The target is a response regulator from bacteria, one of a family of signalling proteins typically switched by phosphorylation. The binder is a 73-residue minibinder of three helices. The structures here are modelled and the outcomes come from computed interface scores; no affinity was measured.

Target sequence: MTEKVKILLVEDEAITAMMLESELQDMGYQVYNPIATGEAAVKAGKKYRFDVVLMDIRLAGKMNGIEAAKKILSYYQVPIIFMTGYSEHHIKVQAQALGAAAYLVKPIDSTEIKLIIDGLFGEK
Starting binder sequence: SRRLRKIALVLKIVEKAIKAYEYFKNGNADDFGYDDDDSNAEYLRDIFGDKELIDERFRKILDEAERIIERLL

Predicted starting complex, target first:
Amino acid sequence: MTEKVKILLVEDEAITAMMLESELQDMGYQVYNPIATGEAAVKAGKKYRFDVVLMDIRLAGKMNGIEAAKKILSYYQVPIIFMTGYSEHHIKVQAQALGAAAYLVKPIDSTEIKLIIDGLFGEK
Amino acid sequence: SRRLRKIALVLKIVEKAIKAYEYFKNGNADDFGYDDDDSNAEYLRDIFGDKELIDERFRKILDEAERIIERLL
Repeated sequence: MTEKVKILLVEDEAITAMMLESELQDMGYQVYNPIATGEAAVKAGKKYRFDVVLMDIRLAGKMNGIEAAKKILSYYQVPIIFMTGYSEHHIKVQAQALGAAAYLVKPIDSTEIKLIIDGLFGEK
Repeated sequence: SRRLRKIALVLKIVEKAIKAYEYFKNGNADDFGYDDDDSNAEYLRDIFGDKELIDERFRKILDEAERIIERLL
């Protein structure tokens, strides 16, 4: 029995979050319950170990996705795929400085996420 | 038909959101999704758990669903 890739999904737009969750679960991933705030994402990232984090940059609450990612990475190394409504150069530079696995512009196709995850874990 | 499957998924999610909204709006929040058979219970509790914001957040969900469906049509 092979353990599924465990995904932390952080997205405050409910339809988008639950569509991605459903589509990724159908692809065979273990998707932790979606999270709407950076604060809750940090709490989950501290409490559990995930194989990959899907992180929206703009989130509900005070903490954005870049800040949440920095805090999660202070606990352990994990590939982070950032999601954004539009591409901004300085935000992309910040994501790259954190060593982001990818930086995706919405709307997100779940097959695009699968390609990235396959590249992270299937190459070995 | 791939478009139709995505529209069906959006509508299923909207149905979940309507049920959660009605549950929290009517003051039954304590046992919403208490057992493990609804993987979205914690998320919906975060969305609808603040009675002062619940109507605004529900309207935002419906607006998002409308935008996504319009894009798929």

The starting design sits against the target helix that includes A14 to E23 and against two nearby loops, around E11 to E13 and N33 to A36. From binder helix 1, K6 forms a salt bridge with target E23, while L9, V10 and I13 lie against I15, M18, M19 and S22. At the start of helix 2, the backbone of binder S39 hydrogen-bonds to N33, and N40 covers M18 and hydrogen-bonds to E21. Further along, the side chain of Y43 hydrogen-bonds to the backbone of E11 and its ring lies among A14, A17, P34, I35 and A36. Helix 3 supplies I61, A65 and I68, all touching I15, and E64, which hydrogen-bonds to T16 and to the backbone of A14, I15 and T16 despite lying near the like-charged E13. This design is the first template, the design on which each trial builds.

Trial 1 combines the mutations N40H, Y43P, E64M and I68V. In the template, N40 meets M18 and E21, Y43 fills the pocket between A14 and the P34 to A36 loop, E64 bonds to the A14 to T16 stretch, and I68 touches I15 and M19. The variant is predicted to bind far worse, and the template stays. The model settles on no trustworthy placement for it, so there are no new contacts to read. Proline cannot replace the broad aromatic face of Y43, which is a likely contributor, though four changes came together.

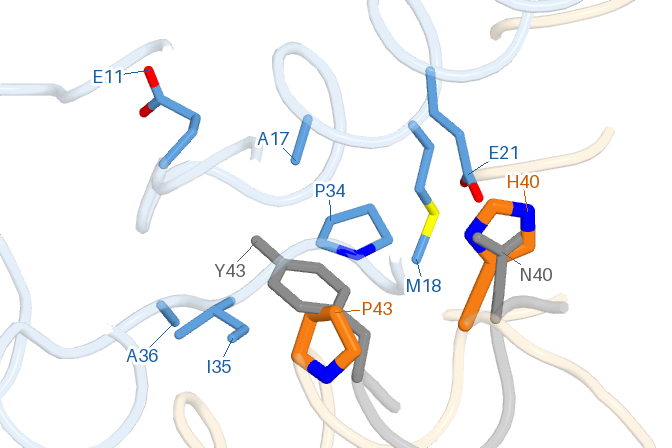
Binder mutations Y43P and N40H near target residues E11, A17, M18, E21, P34, I35 and A36, with the old side chains in gray, the new ones in orange and the target's residues in blue. Here and below, any dashes link polar atoms that lie close in one sampled model; the text follows the consensus of the predictions, so the two can differ.

Trial 2 makes L9E, S39K, N40P and E64D. L9 rests on M19 and S22, S39 bonds to N33 through its backbone, N40 touches M18 and E21, and E64 holds its hydrogen bonds near E13. The modelled interaction gets much weaker, and the template is kept. E9 and K39 make only marginal contact, P40 keeps M18 but not E21, and D64 retains the unfavorable proximity to E13 without the hydrogen bonds. A charged E9 probably suits the nonpolar M19 poorly, but the loss cannot be assigned to one mutation.

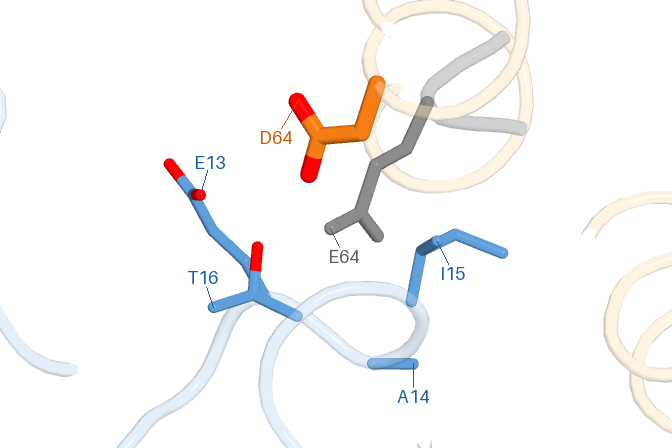
Binder mutation E64D near target residues E13, A14, I15 and T16.

Trial 3 tests S39A, Y43F, K60R and A65S. S39 offers its backbone bond to N33, Y43 its hydrogen bond to E11 and its ring contacts, and A65 a small surface against I15; K60 has no steady target contact. Together the four are predicted to be neutral, so the template does not change. F43 gives up the hydrogen bond but keeps every packing partner and adds M18. S65 still touches I15, A39 only grazes N33, and R60 remains uninvolved. The result suggests that the aromatic ring at position 43 matters more than its hydroxyl.

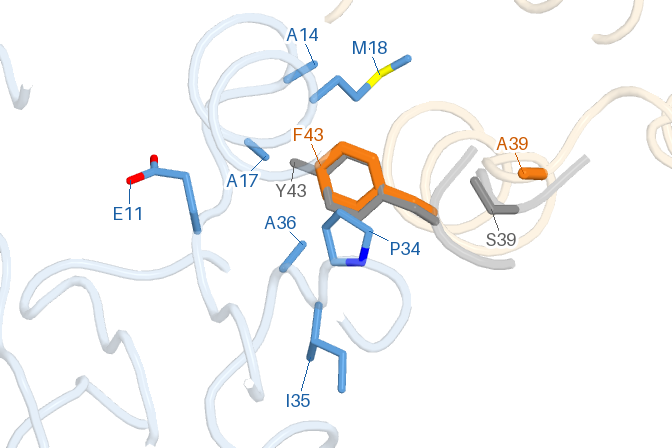
Binder mutations Y43F and S39A near target residues E11, A14, A17, M18, P34, I35 and A36.

Trial 4 introduces I13F, I47F and E64P. I13 nestles against I15, M18 and M19, I47 lies at the fringe near A36, and E64 makes its hydrogen bonds to A14, I15 and T16. This set is predicted to be strongly deleterious, and the template stands. Again the model finds no reliable placement. Phenylalanine is bulkier than isoleucine and may not fit at position 13, but proline within helix 3 could be equally to blame.

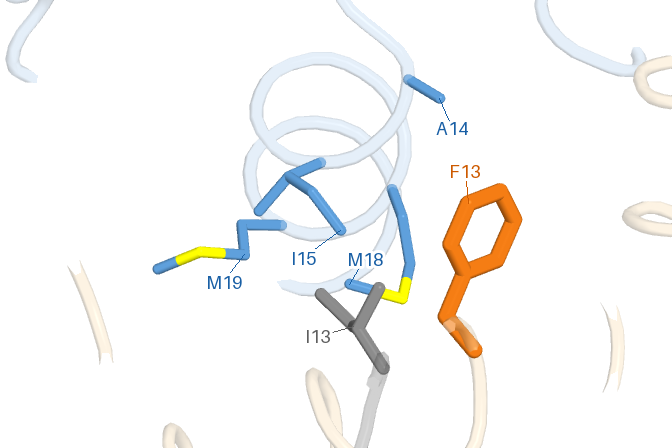
Binder mutation I13F near target residues A14, I15, M18 and M19.

Trial 5 brings in L9F, N40G, E64T and I68V. L9 covers M19 and S22, N40 reaches M18 and E21, E64 bonds to the A14 to T16 stretch, and I68 touches I15 and M19. The combination is predicted to be tolerated, with no real gain or loss, and is not carried forward. F9 keeps the old contacts and adds M18; T64 still lies on E13 and I15, V68 keeps only M19, and G40 touches nothing steadily. K6 also loses its salt bridge with E23. The larger nonpolar surface of F9 may offset some of these losses.

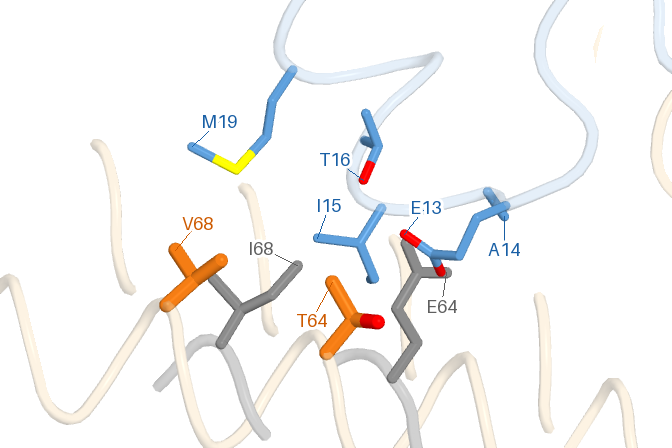
Binder mutations E64T and I68V near target residues E13, A14, I15, T16 and M19.

Trial 6 contains I13L, Y43M, K60N and E64M. I13 sits on I15, M18 and M19, Y43 occupies its pocket by the P34 to A36 loop, K60 is free of the target, and E64 holds its hydrogen bonds. The variant is predicted to be highly damaging, leaving the template in place. L13 loses I15, M43 loses I35, A36 and the bond to E11, and M64 shifts toward E13, K106 and P107. The flexible methionine at position 43 is probably a poor stand-in for an aromatic ring, yet its share of the loss is unresolved.

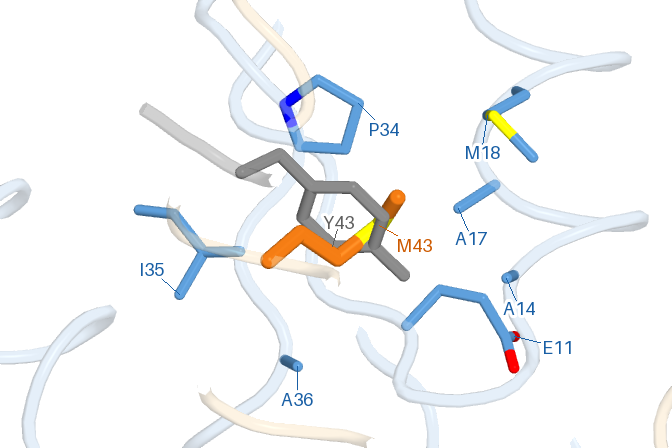
Binder mutation Y43M near target residues E11, A14, A17, M18, P34, I35 and A36.

Trial 7 joins L9Y, S39P, L44F and D46Q. L9 lies on M19 and S22, S39 bonds to N33 through its backbone, L44 only brushes M18, and D46 has no steady partner. The set is predicted to bind better, and all four mutations enter the new template. Y9 keeps M19 and S22, P39 rests on N33, and F44 now covers M18. Q46 hydrogen-bonds to the backbone of A36 and T37 and lies against both. The added contacts at positions 44 and 46 plausibly help, but no variant separates the four.

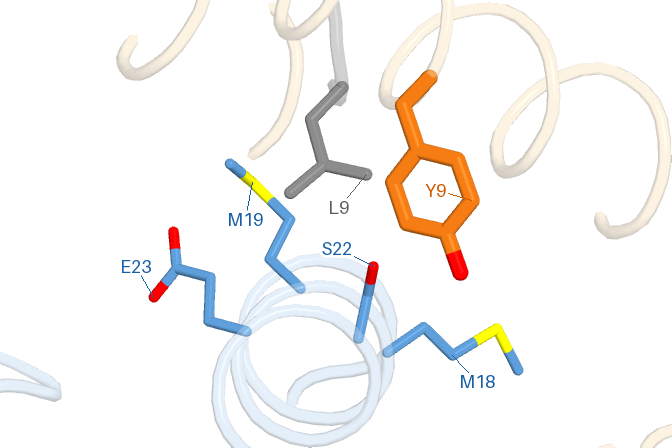
Binder mutation L9Y near target residues M18, M19, S22 and E23.

Trial 8 alters the new template with Y9N, P39L, Q46L and I68V. Y9 covers M19 and S22, P39 touches N33, Q46 bonds to A36 and T37, and I68 meets I15 and M19. The modelled interaction becomes plainly weaker, and the template is retained. N9 keeps M19 alone, L39 touches nothing steadily, L46 loses its hydrogen bonds, and V68 keeps only I15. N40 regains its bond to E21, without rescuing the whole. A small polar asparagine likely covers the methionines less well than tyrosine.

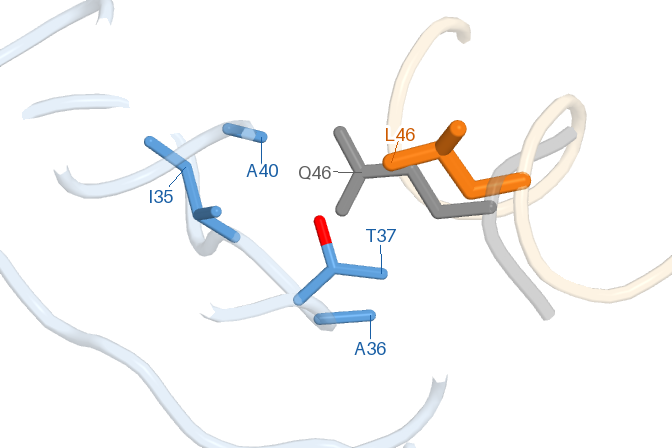
Binder mutation Q46L near target residues I35, A36, T37 and A40.

Trial 9 applies I47H, E64T and A65P. I47 touches D12 and A36, E64 bonds to I15 and T16 near E13, and A65 rests on I15. The result is predicted to be severely deleterious, so the template remains. H47 hydrogen-bonds to the backbone of D12, K60 forms a salt bridge with D12, and both T64 and P65 still reach I15. These contacts do not explain so large a loss. Proline inside helix 3 may disturb the binder itself, an effect that a contact list would miss.

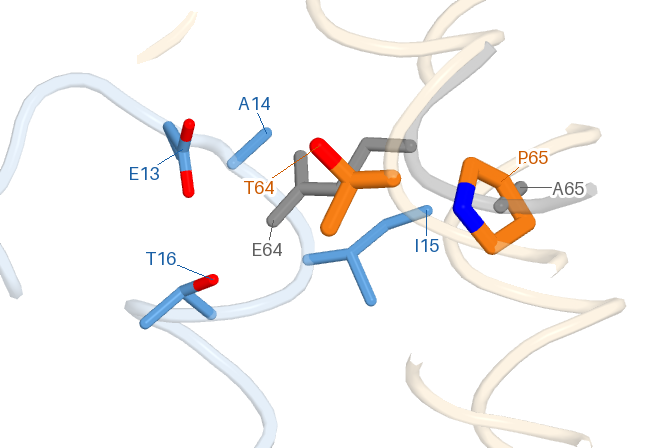
Binder mutations E64T and A65P near target residues E13, A14, I15 and T16.

Trial 10 pairs Y43F with E64L and A65L. Y43 now hydrogen-bonds to the backbone of E11, D12 and A14 and lies among A14, A17, M18 and the P34 to A36 loop; E64 bonds to I15 and T16, and A65 touches I15. Predicted binding is about the same, and the template is unchanged. F43 keeps all its packing and adds D12, L64 still covers E13 and I15, and L65 barely meets I15. Keeping the ring at position 43 probably limits the cost of losing its hydrogen bonds.

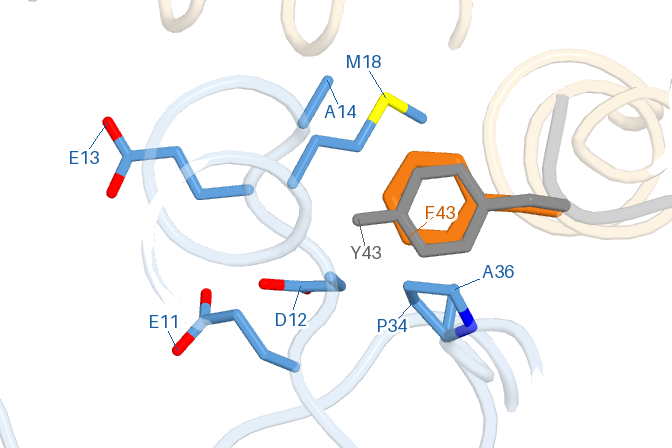
Binder mutation Y43F near target residues E11, D12, E13, A14, M18, P34 and A36.

Trial 11 substitutes Y43S, A65G and R71L. Y43 has the broad contacts just described, A65 rests on I15, and R71 only grazes P107. The variant is predicted to bind worse, and the template carries on. S43 is left with faint contact to M18 and P34, G65 scarcely reaches I15, and L71 touches nothing steadily. R67 gains a salt bridge with E13, but Q46 loses A36. Serine is probably too small to fill the space of tyrosine, although A65G may also contribute.

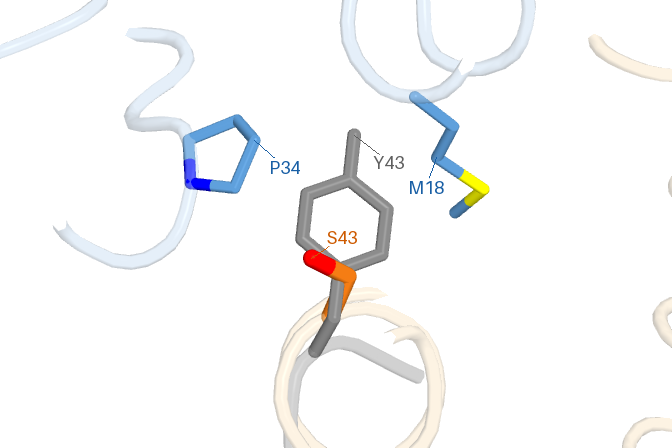
Binder mutation Y43S near target residues M18 and P34, with the old binder laid onto the new pose.

Trial 12 makes N40H, E42P and I68T. N40 covers M18 but has no bond to E21 in this template, E42 contacts nothing steadily, and I68 touches I15 and M19. Together they are predicted to be beneficial, and all three join the template. H40 keeps M18 and hydrogen-bonds to E21, P42 still has no steady contact, and T68 retains I15 but drops M19. Elsewhere, Y9 now reaches M18 and Q46 reaches I35. The polar link from H40 to E21 may help, but the three effects are not isolated.

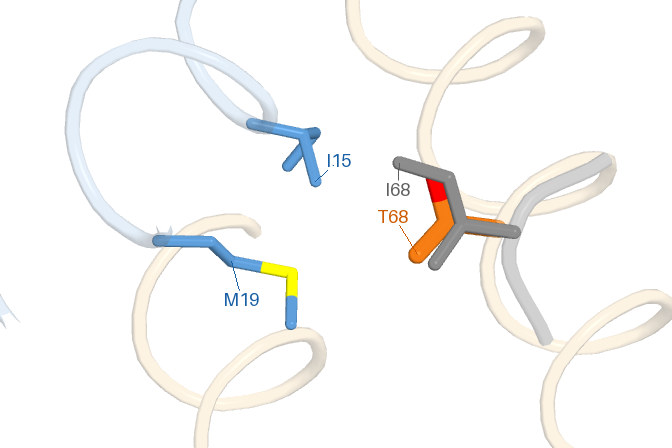
Binder mutation I68T near target residues I15 and M19.

Trial 13 tries Y9L, Y43F, E52D and E64D. Y9 covers M18, M19 and S22, Y43 combines hydrogen bonds with wide packing, E52 is clear of the target, and E64 bonds to the A14 to T16 stretch. The changes are predicted to be neutral overall, and none is carried forward. L9 keeps only M19, F43 loses the hydrogen bonds and E11 but little else, and D64 keeps I15 while still lying near E13. K60 gains a salt bridge with E13, which may compensate in part.

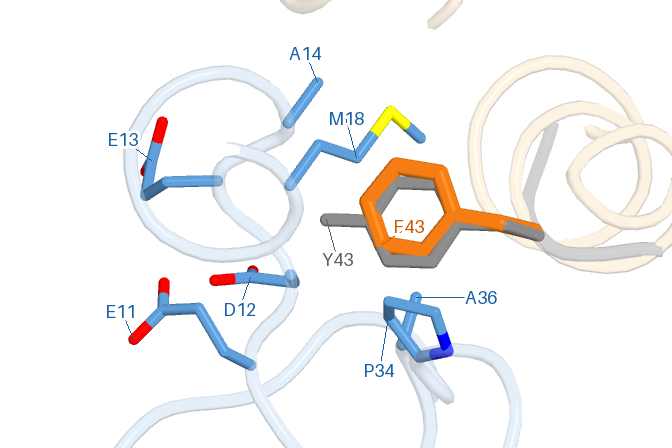
Binder mutation Y43F near target residues E11, D12, E13, A14, M18, P34 and A36.

Trial 14 sets F44V, Q46M and E64K together. F44 covers M18, Q46 touches I35, A36 and T37 with hydrogen bonds to the backbone of the last two, and E64 bonds to A14, I15 and T16. The modelled interaction weakens sharply, and the template holds. V44 loses M18, M46 loses T37 and its hydrogen bonds, and K64 still lies on E13 and I15. Opposite charges should favor K64 beside E13, so the loss more likely stems from elsewhere, perhaps from the smaller side chain at position 44.

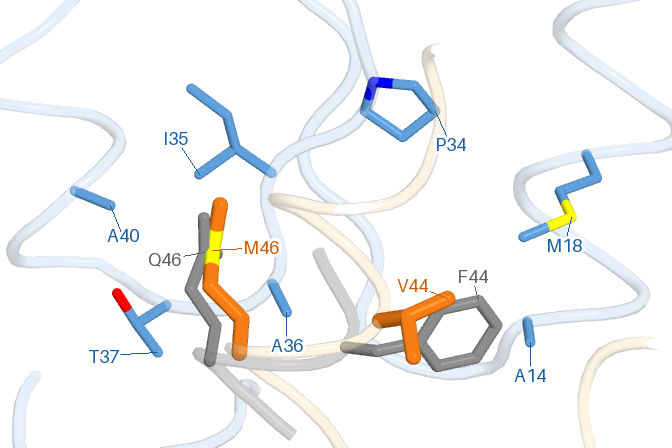
Binder mutations Q46M and F44V near target residues A14, M18, P34, I35, A36, T37 and A40.

Trial 15 replaces three contact residues through Y43L, Q46G and E64D. Y43 spans the pocket from E11 to A36, Q46 bonds to A36 and T37, and E64 bonds to the A14 to T16 stretch. The trio is predicted to be tolerated, with little net change, and the template is kept. L43 still covers A14, A17, M18, P34 and A36, G46 only skims the loop, and D64 holds I15. New contacts from H40, F44 and I47 may offset the losses, and L43 remains nonpolar in a largely nonpolar pocket.

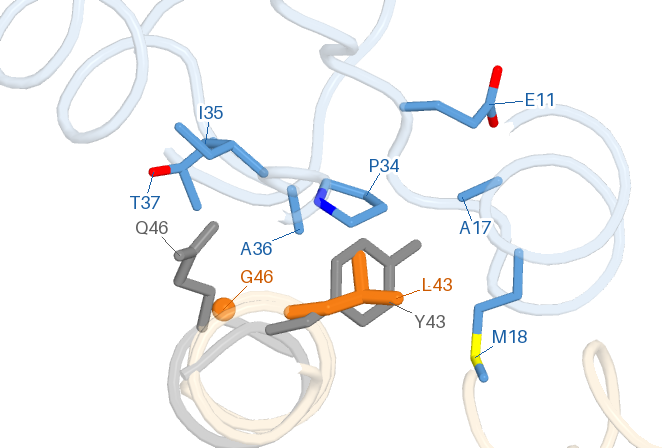
Binder mutations Y43L and Q46G near target residues E11, A17, M18, P34, I35, A36 and T37.

Trial 16 uses K6R, Y9N, Q46M and R57H. K6 lies on M19, Y9 on M18, M19 and S22, Q46 bonds to A36 and T37, and R57 touches A60. This variant is predicted to be damaging, and the template persists. R6 gains a salt bridge with E23, yet N9 keeps only M19, M46 loses its hydrogen bonds, and H57 has no steady partner. As a small polar residue, N9 probably covers the methionines poorly, though the other changes may add to the loss.

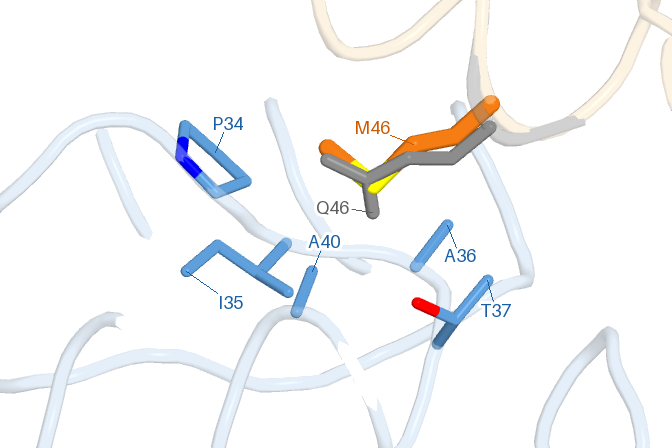
Binder mutation Q46M near target residues P34, I35, A36, T37 and A40.

Trial 17 changes the start and middle of helix 2 with P39A, H40R and Y43L. P39 barely meets N33, H40 covers M18 and bonds to E21, and Y43 fills its pocket. The set is predicted to bind far worse, and the template survives. A39 stays marginal, R40 loses steady contact despite a charge opposite to that of E21, and L43 keeps A14, M18, P34 and A36. Since L43 is tolerated in trial 15, the loss of H40's contacts is a plausible cause, but not a proven one.

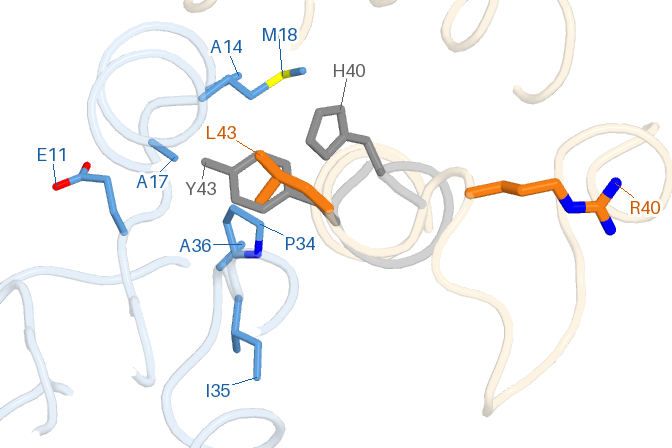
Binder mutations Y43L and H40R near target residues E11, A14, A17, M18, P34, I35 and A36.

Trial 18 assembles I13F, P39A, F44K and Q46M. I13 lies on I15 and M18, P39 is marginal at N33, F44 covers M18, and Q46 bonds to A36 and T37. The outcome is predicted to be strongly deleterious, and the template is untouched. The model offers no dependable placement, so the new contacts are unknown. Putting a charged lysine where F44 meets nonpolar M18 is probably unfavorable, and the bulk of F13 may also matter.

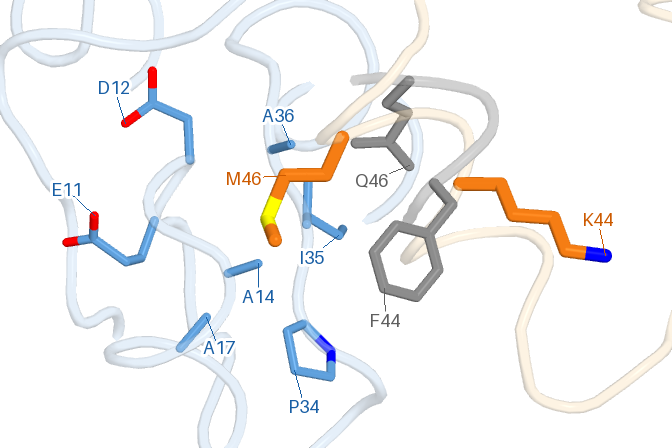
Binder mutations Q46M and F44K near target residues E11, D12, A14, A17, P34, I35 and A36, with the variant laid onto the earlier design's pose.

Trial 19 rebuilds much of helix 1 with K6A, V10N and I13W, and adds P39I. K6 touches M19, V10 lies on I15 and M19, I13 on I15 and M18, and P39 only grazes N33. The modelled interaction becomes far weaker, and the template is retained. A6 and N10 make only slight contact and W13 loses I15, while I39 gains a backbone hydrogen bond to N33. Polar N10 is probably a poor match for nonpolar I15 and M19, but its effect is not separated from the others.

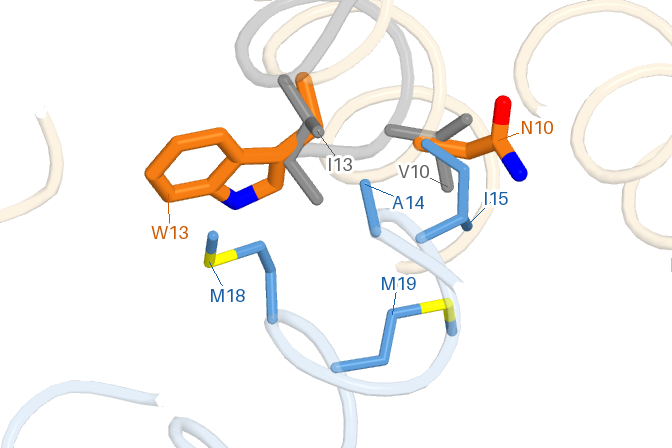
Binder mutations I13W and V10N near target residues A14, I15, M18 and M19.

The best design overall is therefore the template set in trial 12, which is predicted to bind better than the start. It carries L9Y, S39P, N40H, E42P, L44F, D46Q and I68T.

Final binder sequence: SRRLRKIAYVLKIVEKAIKAYEYFKNGNADDFGYDDDDPHAPYFRQIFGDKELIDERFRKILDEAERTIERLL

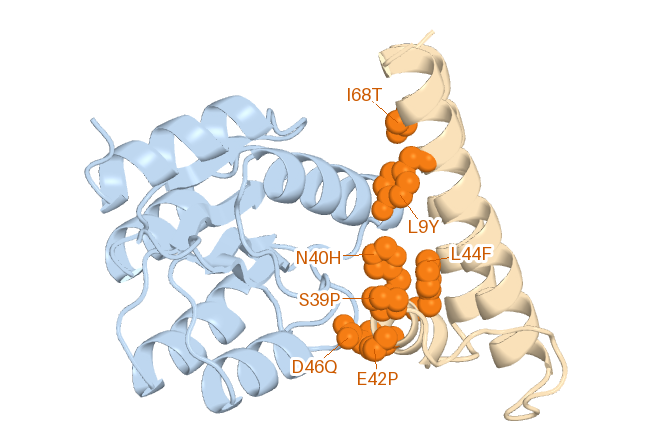
The whole final complex, with the target in pale blue, the binder in pale orange and the side chains that differ from the start as orange spheres.

The predictions favor a binder that covers the target's I15, M18 and M19 with nonpolar side chains and fills the pocket beside P34 to A36. At position 43, an aromatic ring is the safest choice: phenylalanine matches tyrosine in all three of its trials, leucine gives mixed results, and the sets with serine, methionine or proline all lose. Position 9 favors tyrosine, phenylalanine or leucine over asparagine or glutamate. V10 and I13 are best left as they are, since every set that alters either one loses heavily, though never in isolation.

At position 44, phenylalanine belongs to an improved set, while the sets with valine or lysine fare far worse. Histidine at position 40 can reach both M18 and E21, whereas arginine appears in a losing set. Glutamine at position 46 can bond to the loop backbone; leucine and methionine occur only in losing sets, yet glycine is tolerated once, so the glutamine may not be essential. Position 64 is more permissive than its many hydrogen bonds suggest, since aspartate, threonine and leucine each appear in a neutral set. Prolines within helix 3 are best avoided, as are charged or small polar residues facing the methionines. Because the mutations were always tested in groups, these preferences are leads to test one at a time.